The starting design is an antibody Fv that sits against small ribosomal subunit protein bS16 from the Terrabacteria group, mainly through CDR-H3, CDR-L1 and CDR-L2. All structures and outcomes here are computed predictions, plausible but untested by experiment.

Target: MAVKLRLKRIGGRQKPFYRIVAADSRSPRDGKFIEMIGTYNPVKGKDEINIDEEKALKWLNNGAEVTDTVRNIFSRKGIMEKYANSKTKASKKEVKKD

Starting design: VH: QVQLEQSGAEVKKPGSSVKVSCKASGPTFSNYAISWVRQAPGQGLEWMGRIDPYYGTTNYAQKFQGRVTFTADKSTATSYMELRSLKSEDTAVYYCARIYDSPIFQGMDVWGLGTTVTVSS VL: DIVMTQSPLSLPVIPGEPASISCRSSQSLDSSDDFSYLDWYLQKPGQSPQLLIYLAELNSSGVPDRFSGSGSGTDFTLTISRVEAEDVGVYYCLQSLPGSPPTFGGGTKLEIK

Numbering is sequential along each chain. Binder residues are marked heavy or light, and unmarked residues belong to the target.

In CDR-H3, heavy Pro103 and heavy Ile104 cover a patch around Tyr40, heavy Tyr100 meets the Lys44–Asp47 loop, and heavy Asp101 and heavy Asp109 pair with Arg76 and Lys44, respectively. CDR-L1 reaches Leu7, Arg29, Thr67 and Thr69, while CDR-L2 faces Arg9, Gln14 and Pro16. Each variant is built on the reference, the best design so far, and compared with it.

## Variant 1

Heavy Ser102Val + light Leu58Trp gives a large predicted loss. In the reference, heavy Ser102 grazes Tyr40, Asp47 and Arg76, and light Leu58 rests against Gln14 and Pro16. The variant cannot be placed reliably, so crowding by the larger side chains is only a guess.

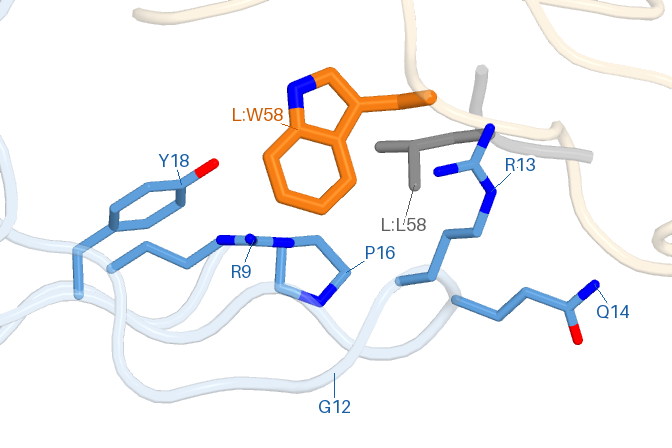
Light Leu58Trp near Gln14 and Pro16, with the old side chain gray, the new one orange and target residues blue. In every panel, a dashed line is a polar contact in that particular model; the description keeps to bonds found in a majority of the models.

## Variant 2

Heavy Phe29Tyr + heavy Asp101Lys scores about level with the reference and is not kept. The CDR-H1 contact with Gly45 disappears, as does the Arg76 salt bridge, although heavy Lys101 still hydrogen-bonds to Arg76 through its backbone. Neither lost contact seems essential.

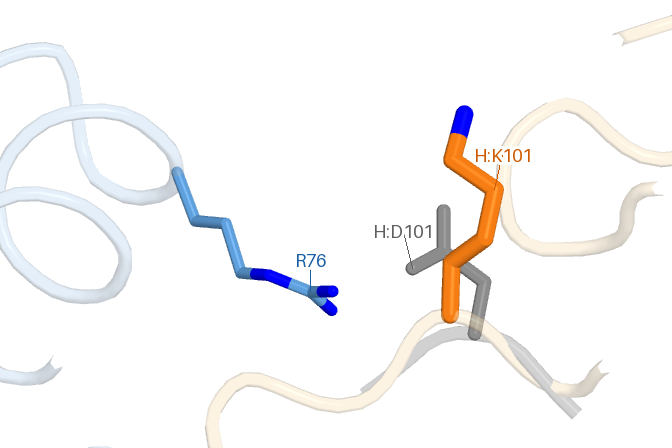
Heavy Asp101Lys beside Arg76.

## Variant 3

With heavy Asp109Gly + light Glu57Thr, the modelled interface deteriorates. Glycine cannot pair with Lys44, and threonine offers Arg9 a hydrogen bond in place of a salt bridge. The pose shifts, and heavy Tyr100 loses its hydrogen bonds. Removing acids from opposite a basic surface is the likely cost.

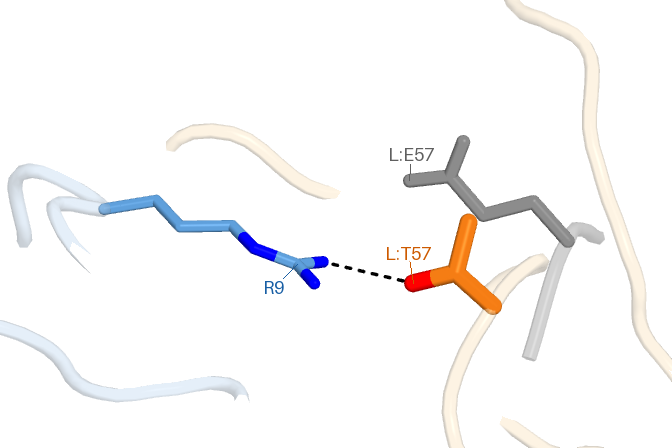
Light Glu57Thr beside Arg9.

## Variant 4

Heavy Phe29Thr + heavy Tyr100Asp makes little predicted difference, and the reference stays. Both smaller side chains only skim the loop around Gly45, giving up the aromatic packing and the tyrosine's hydrogen bonds. New hydrogen bonds, including one from heavy Ser102 to Asp47, may compensate.

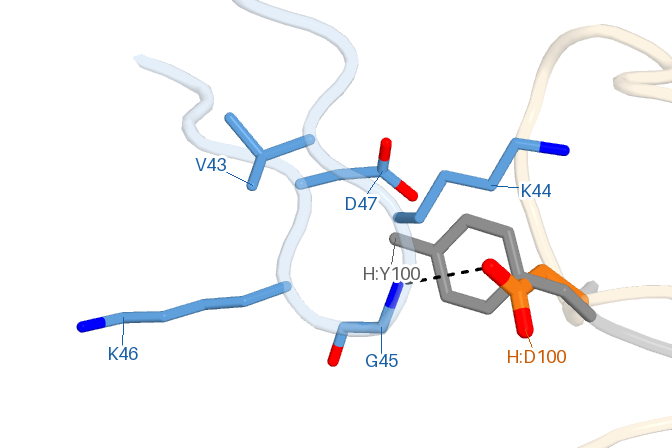
Heavy Tyr100Asp near Lys44, Gly45 and Asp47.

## Variant 5

Heavy Asp101Gln + light Asp33Gly + light Glu57Tyr scores far below the reference. Glycine removes the side chain that hydrogen-bonds to Thr67, Thr69 and the Leu7 backbone. Salt bridges to Arg76, Arg9 and Arg29 also go, while the tyrosine leans on Arg13. Since heavy position 101 tolerates lysine, the light mutations are the likelier cause.

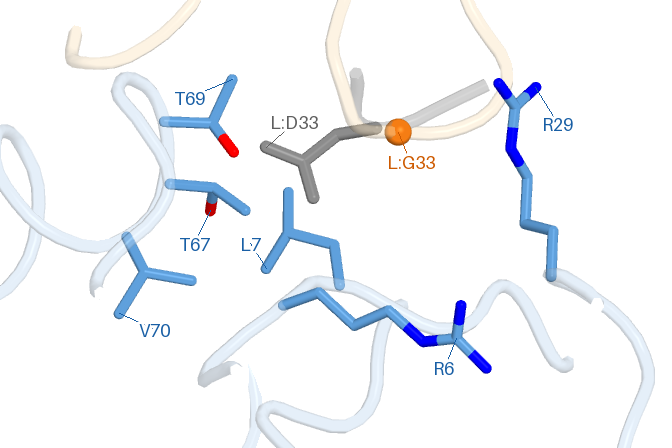
Light Asp33Gly among Leu7, Thr67 and Thr69.

## Variant 6

Heavy Asp101Asn + heavy Ile104Pro + light Ser32Thr brings a large predicted loss, with no dependable placement. The reference's heavy Ile104 lies against Tyr18, Tyr40 and Pro42. Proline could spoil that packing or bend CDR-H3, but its effect is not isolated.

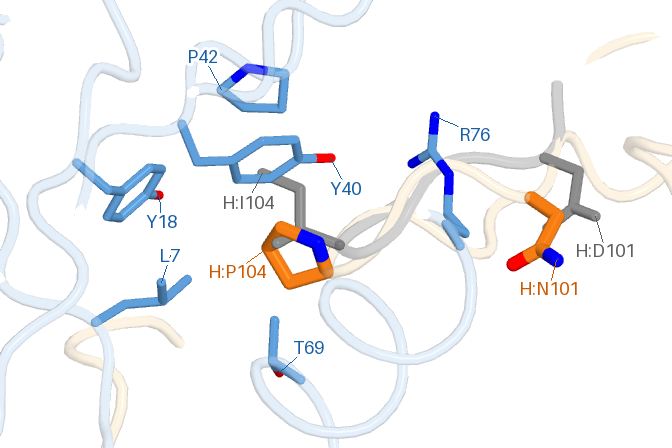
Heavy Ile104Pro + heavy Asp101Asn near Tyr18, Tyr40, Pro42 and Arg76.

## Variant 7

With heavy Ser102His + light Asp33Trp + light Asn59Tyr, the modelled interface deteriorates sharply. Rings replace small polar residues facing Tyr40, Thr67 and Gln14, respectively. They may not fit, though the pose is too uncertain to read new contacts from.

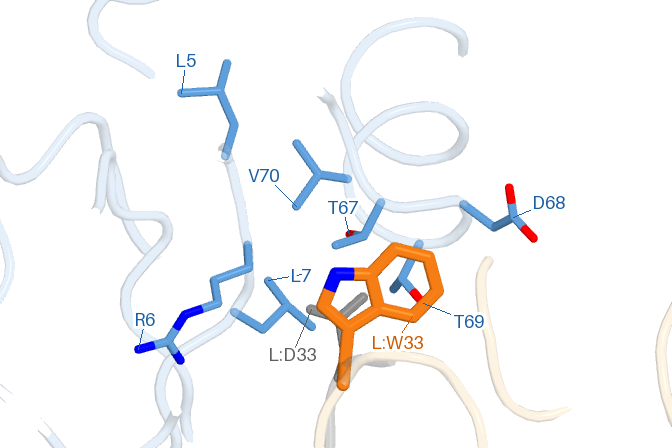
Light Asp33Trp, laid onto the reference pose, near Leu7, Thr67 and Thr69.

## Variant 8

Heavy Ser102Val + light Ser32Arg + light Asp33Tyr falls far below the reference, again without a trustworthy pose. CDR-L1 trades its hydrogen-bonding acid for a ring and gains a positive charge, which plausibly suits the nearby Lys4 and Arg6 poorly. The valine, shared with variant 1, may also contribute.

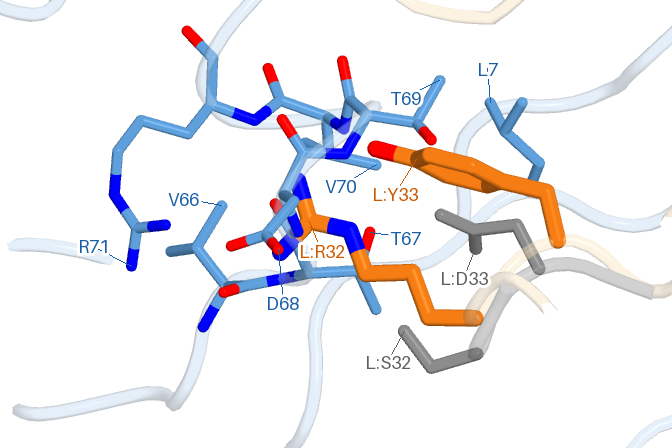
Light Asp33Tyr + light Ser32Arg, laid onto the reference pose, near Thr67, Asp68 and Thr69.

## Variant 9

Light Ser32Glu + light Asp33Glu gives a predicted gain and becomes the reference. Where serine only brushes Thr67, light Glu32 packs against it, pairs with Lys4 and hydrogen-bonds to the Asp68 backbone, despite their like charges. Light Glu33 keeps the threonine hydrogen bonds but loses the one to Leu7, and light Asp34 gives up its Arg29 salt bridge. The new Lys4 pairing may help outweigh these losses.

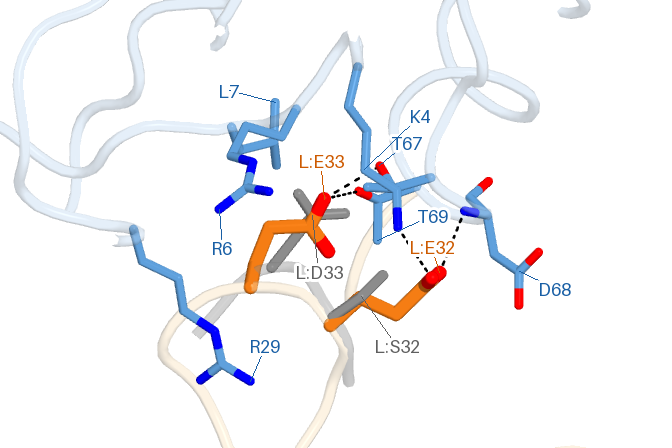
Light Ser32Glu + light Asp33Glu near Lys4, Leu7, Thr67 and Thr69.

## Variant 10

Light Glu33Asp + light Glu57Asp + light Ser60Asp scores above the reference and replaces it. The restored light Asp33 regains the Leu7 backbone hydrogen bond. In CDR-L2, light Asp57 keeps the Arg9 salt bridge but releases Gln14, and light Asp60 turns a glancing contact with Lys44 into a salt bridge. Light Tyr54, in the framework, gains a hydrogen bond to the Lys44 backbone. Any of these changes could contribute.

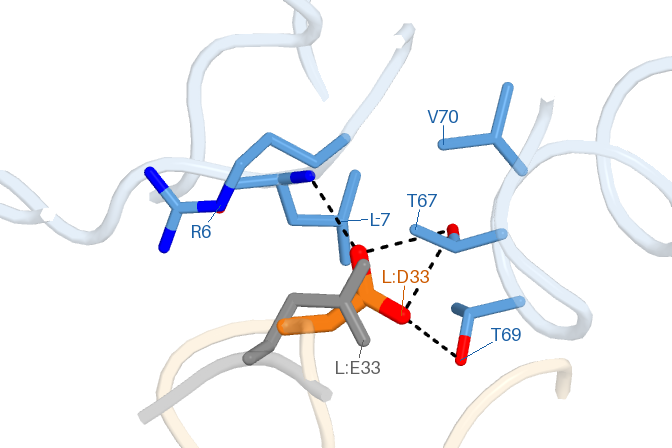
Light Glu33Asp among Leu7, Thr67 and Thr69.

## Variant 11

For heavy Ser102Phe + light Leu58Thr, the predicted loss is large. Threonine preserves the Pro16 contact, while phenylalanine merely grazes Arg76, and heavy Tyr100 loses its hold on Gly45 and Asp47. The added ring may displace CDR-H3.

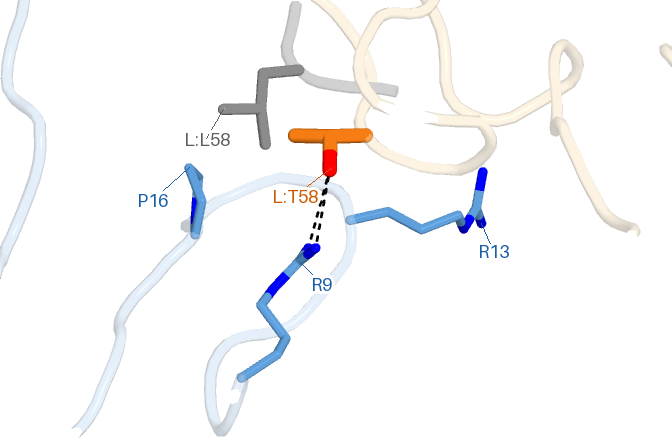
Light Leu58Thr near Arg9, Arg13 and Pro16.

## Variant 12

Heavy Tyr100Lys + heavy Asp109Phe + light Asp60Glu scores below the reference. The original residues all engage Lys44, and none of their replacements holds a steady contact. Adding a base and removing an acid probably makes this site less welcoming to the target's lysine.

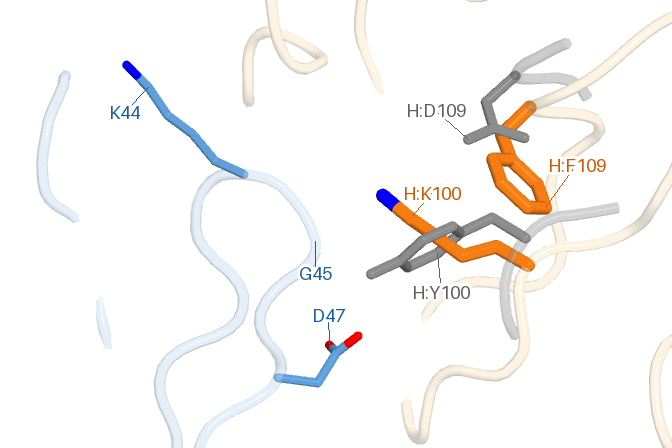
Heavy Tyr100Lys + heavy Asp109Phe near Lys44, Gly45 and Asp47.

## Variant 13

Heavy Tyr100Thr + heavy Asp109Val + light Tyr54Arg produces a predicted loss. Both heavy positions let go of Lys44. The arginine replaces packing and a hydrogen bond with a positive charge beside that lysine, so repulsion may compound the missing contacts.

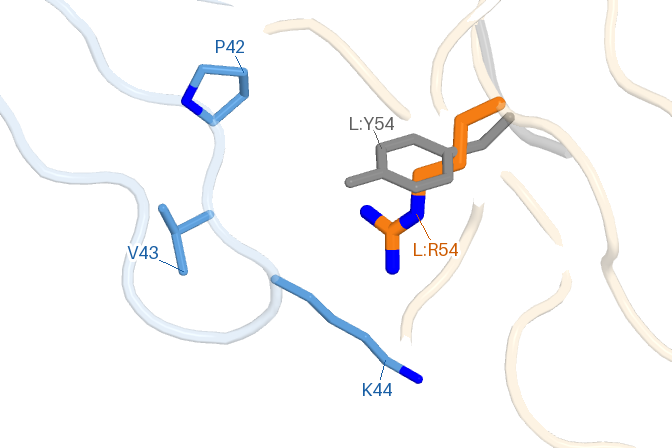
Light Tyr54Arg near Pro42, Val43 and Lys44.

## Variant 14

Heavy Ser102Gly + light Glu32Asp leaves the prediction essentially unchanged and is not carried forward. The glycine backbone hydrogen-bonds to Arg76. The shorter acid still pairs with Lys4 but leaves Thr67, suggesting that charge matters more than length here.

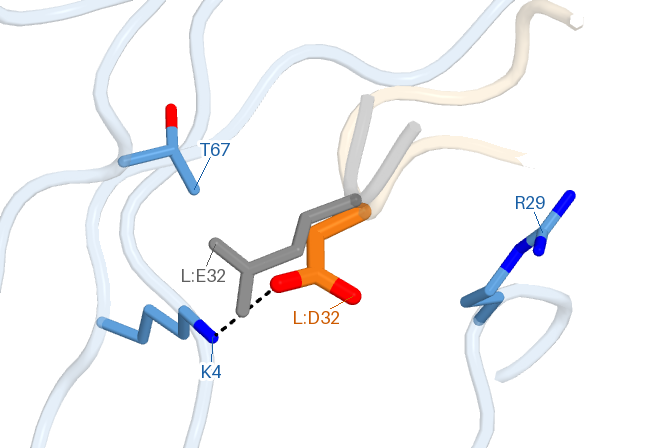
Light Glu32Asp near Lys4, Arg29 and Thr67.

## Variant 15

With light Tyr54Phe + light Leu58Phe, the modelled interface deteriorates. Lacking the hydroxyl, light Phe54 loses both the hydrogen bond and the packing at Lys44, and heavy Tyr100 parts from Asp47. Light Phe58 extends its packing from Pro16 to Arg9 and Tyr18, apparently without making up the difference.

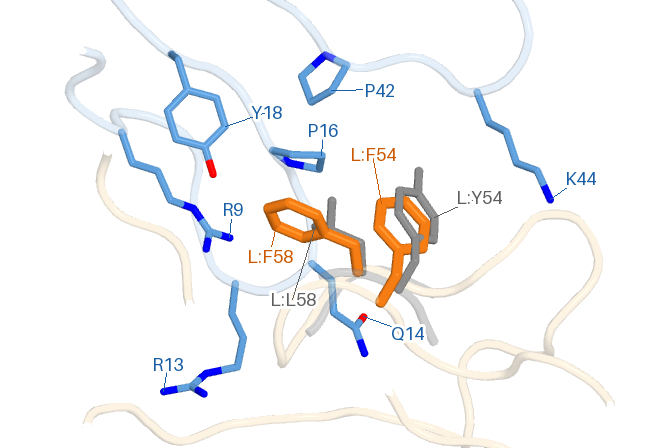
Light Leu58Phe + light Tyr54Phe near Arg9, Pro16, Tyr18 and Lys44.

## Variant 16

Heavy Ser102Tyr + light Asp34Asn + light Asp60Glu scores far below the reference. The tyrosine finds no stable partner, and heavy Pro103 slips off Tyr40 and Ile73. Light Asn34 turns to Arg29, abandoning the Arg6 salt bridge and hydrogen bonds with Arg9 and Tyr18. Light Glu60 still pairs with Lys44, so the other mutations look more responsible.

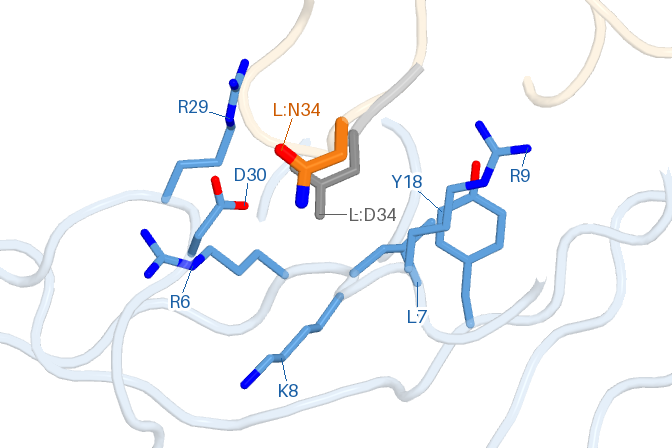
Light Asp34Asn among Arg6, Arg9, Tyr18 and Arg29.

## Variant 17

Heavy Pro103Tyr + light Tyr54His gives a predicted loss. Heavy Tyr103 keeps the proline's packing partners and adds Asp47, Ile49 and Asn72. However, light His54 and heavy Phe105 no longer hold Lys44, which may cost more than the broader packing returns.

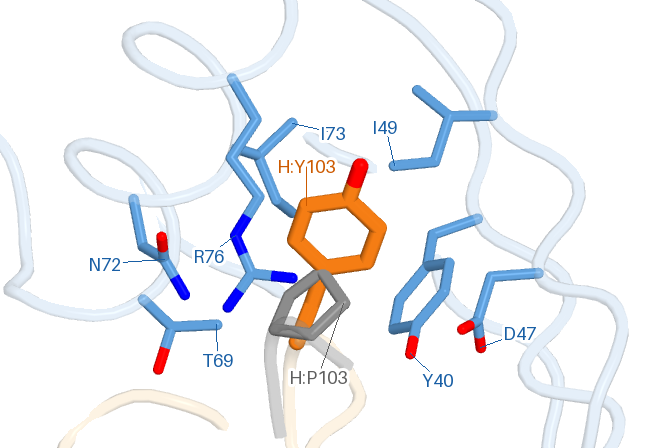
Heavy Pro103Tyr near Tyr40, Ile49, Ile73 and Arg76.

## The resulting design

The best design is variant 10, which scores far above the start and has a confidently predicted interface. Its net mutations are light Ser32Glu + light Glu57Asp + light Ser60Asp.

Final design: VH: QVQLEQSGAEVKKPGSSVKVSCKASGPTFSNYAISWVRQAPGQGLEWMGRIDPYYGTTNYAQKFQGRVTFTADKSTATSYMELRSLKSEDTAVYYCARIYDSPIFQGMDVWGLGTTVTVSS VL: DIVMTQSPLSLPVIPGEPASISCRSSQSLDSEDDFSYLDWYLQKPGQSPQLLIYLADLNDSGVPDRFSGSGSGTDFTLTISRVEAEDVGVYYCLQSLPGSPPTFGGGTKLEIK

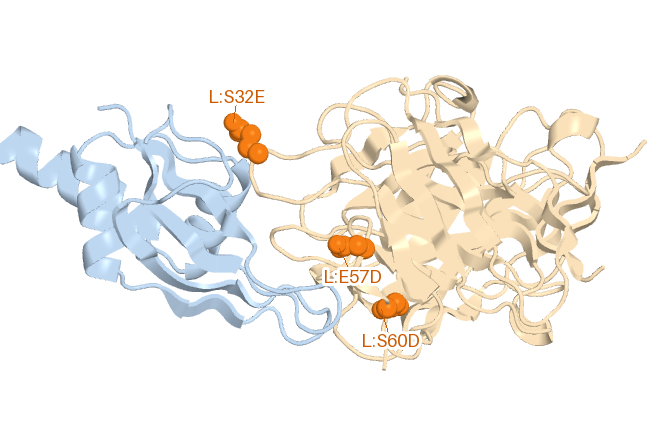
The final complex, with the target pale blue, the binder pale orange and side chains that differ from the start as orange spheres.

## What the target wants

The predictions favor acids opposite the target's basic residues: glutamate or aspartate at light 32 for Lys4, and aspartate at light 34 for Arg6 and light 57 for Arg9. Light Asp33 supplies hydrogen bonds to Leu7, Thr67 and Thr69. Around Lys44, they favor the charges of light Asp60 and heavy Asp109 together with the rings of light Tyr54, heavy Tyr100 and heavy Phe105. The Tyr40 patch takes nonpolar side chains, here heavy Pro103 and heavy Ile104.

Every variant combines mutations, so the cautions are inferences. The predictions favor keeping heavy 102 as small as serine or glycine, and disfavor replacing light Tyr54, removing the acid at light 33, light 57 or heavy 109, or adding positive charge near Lys44.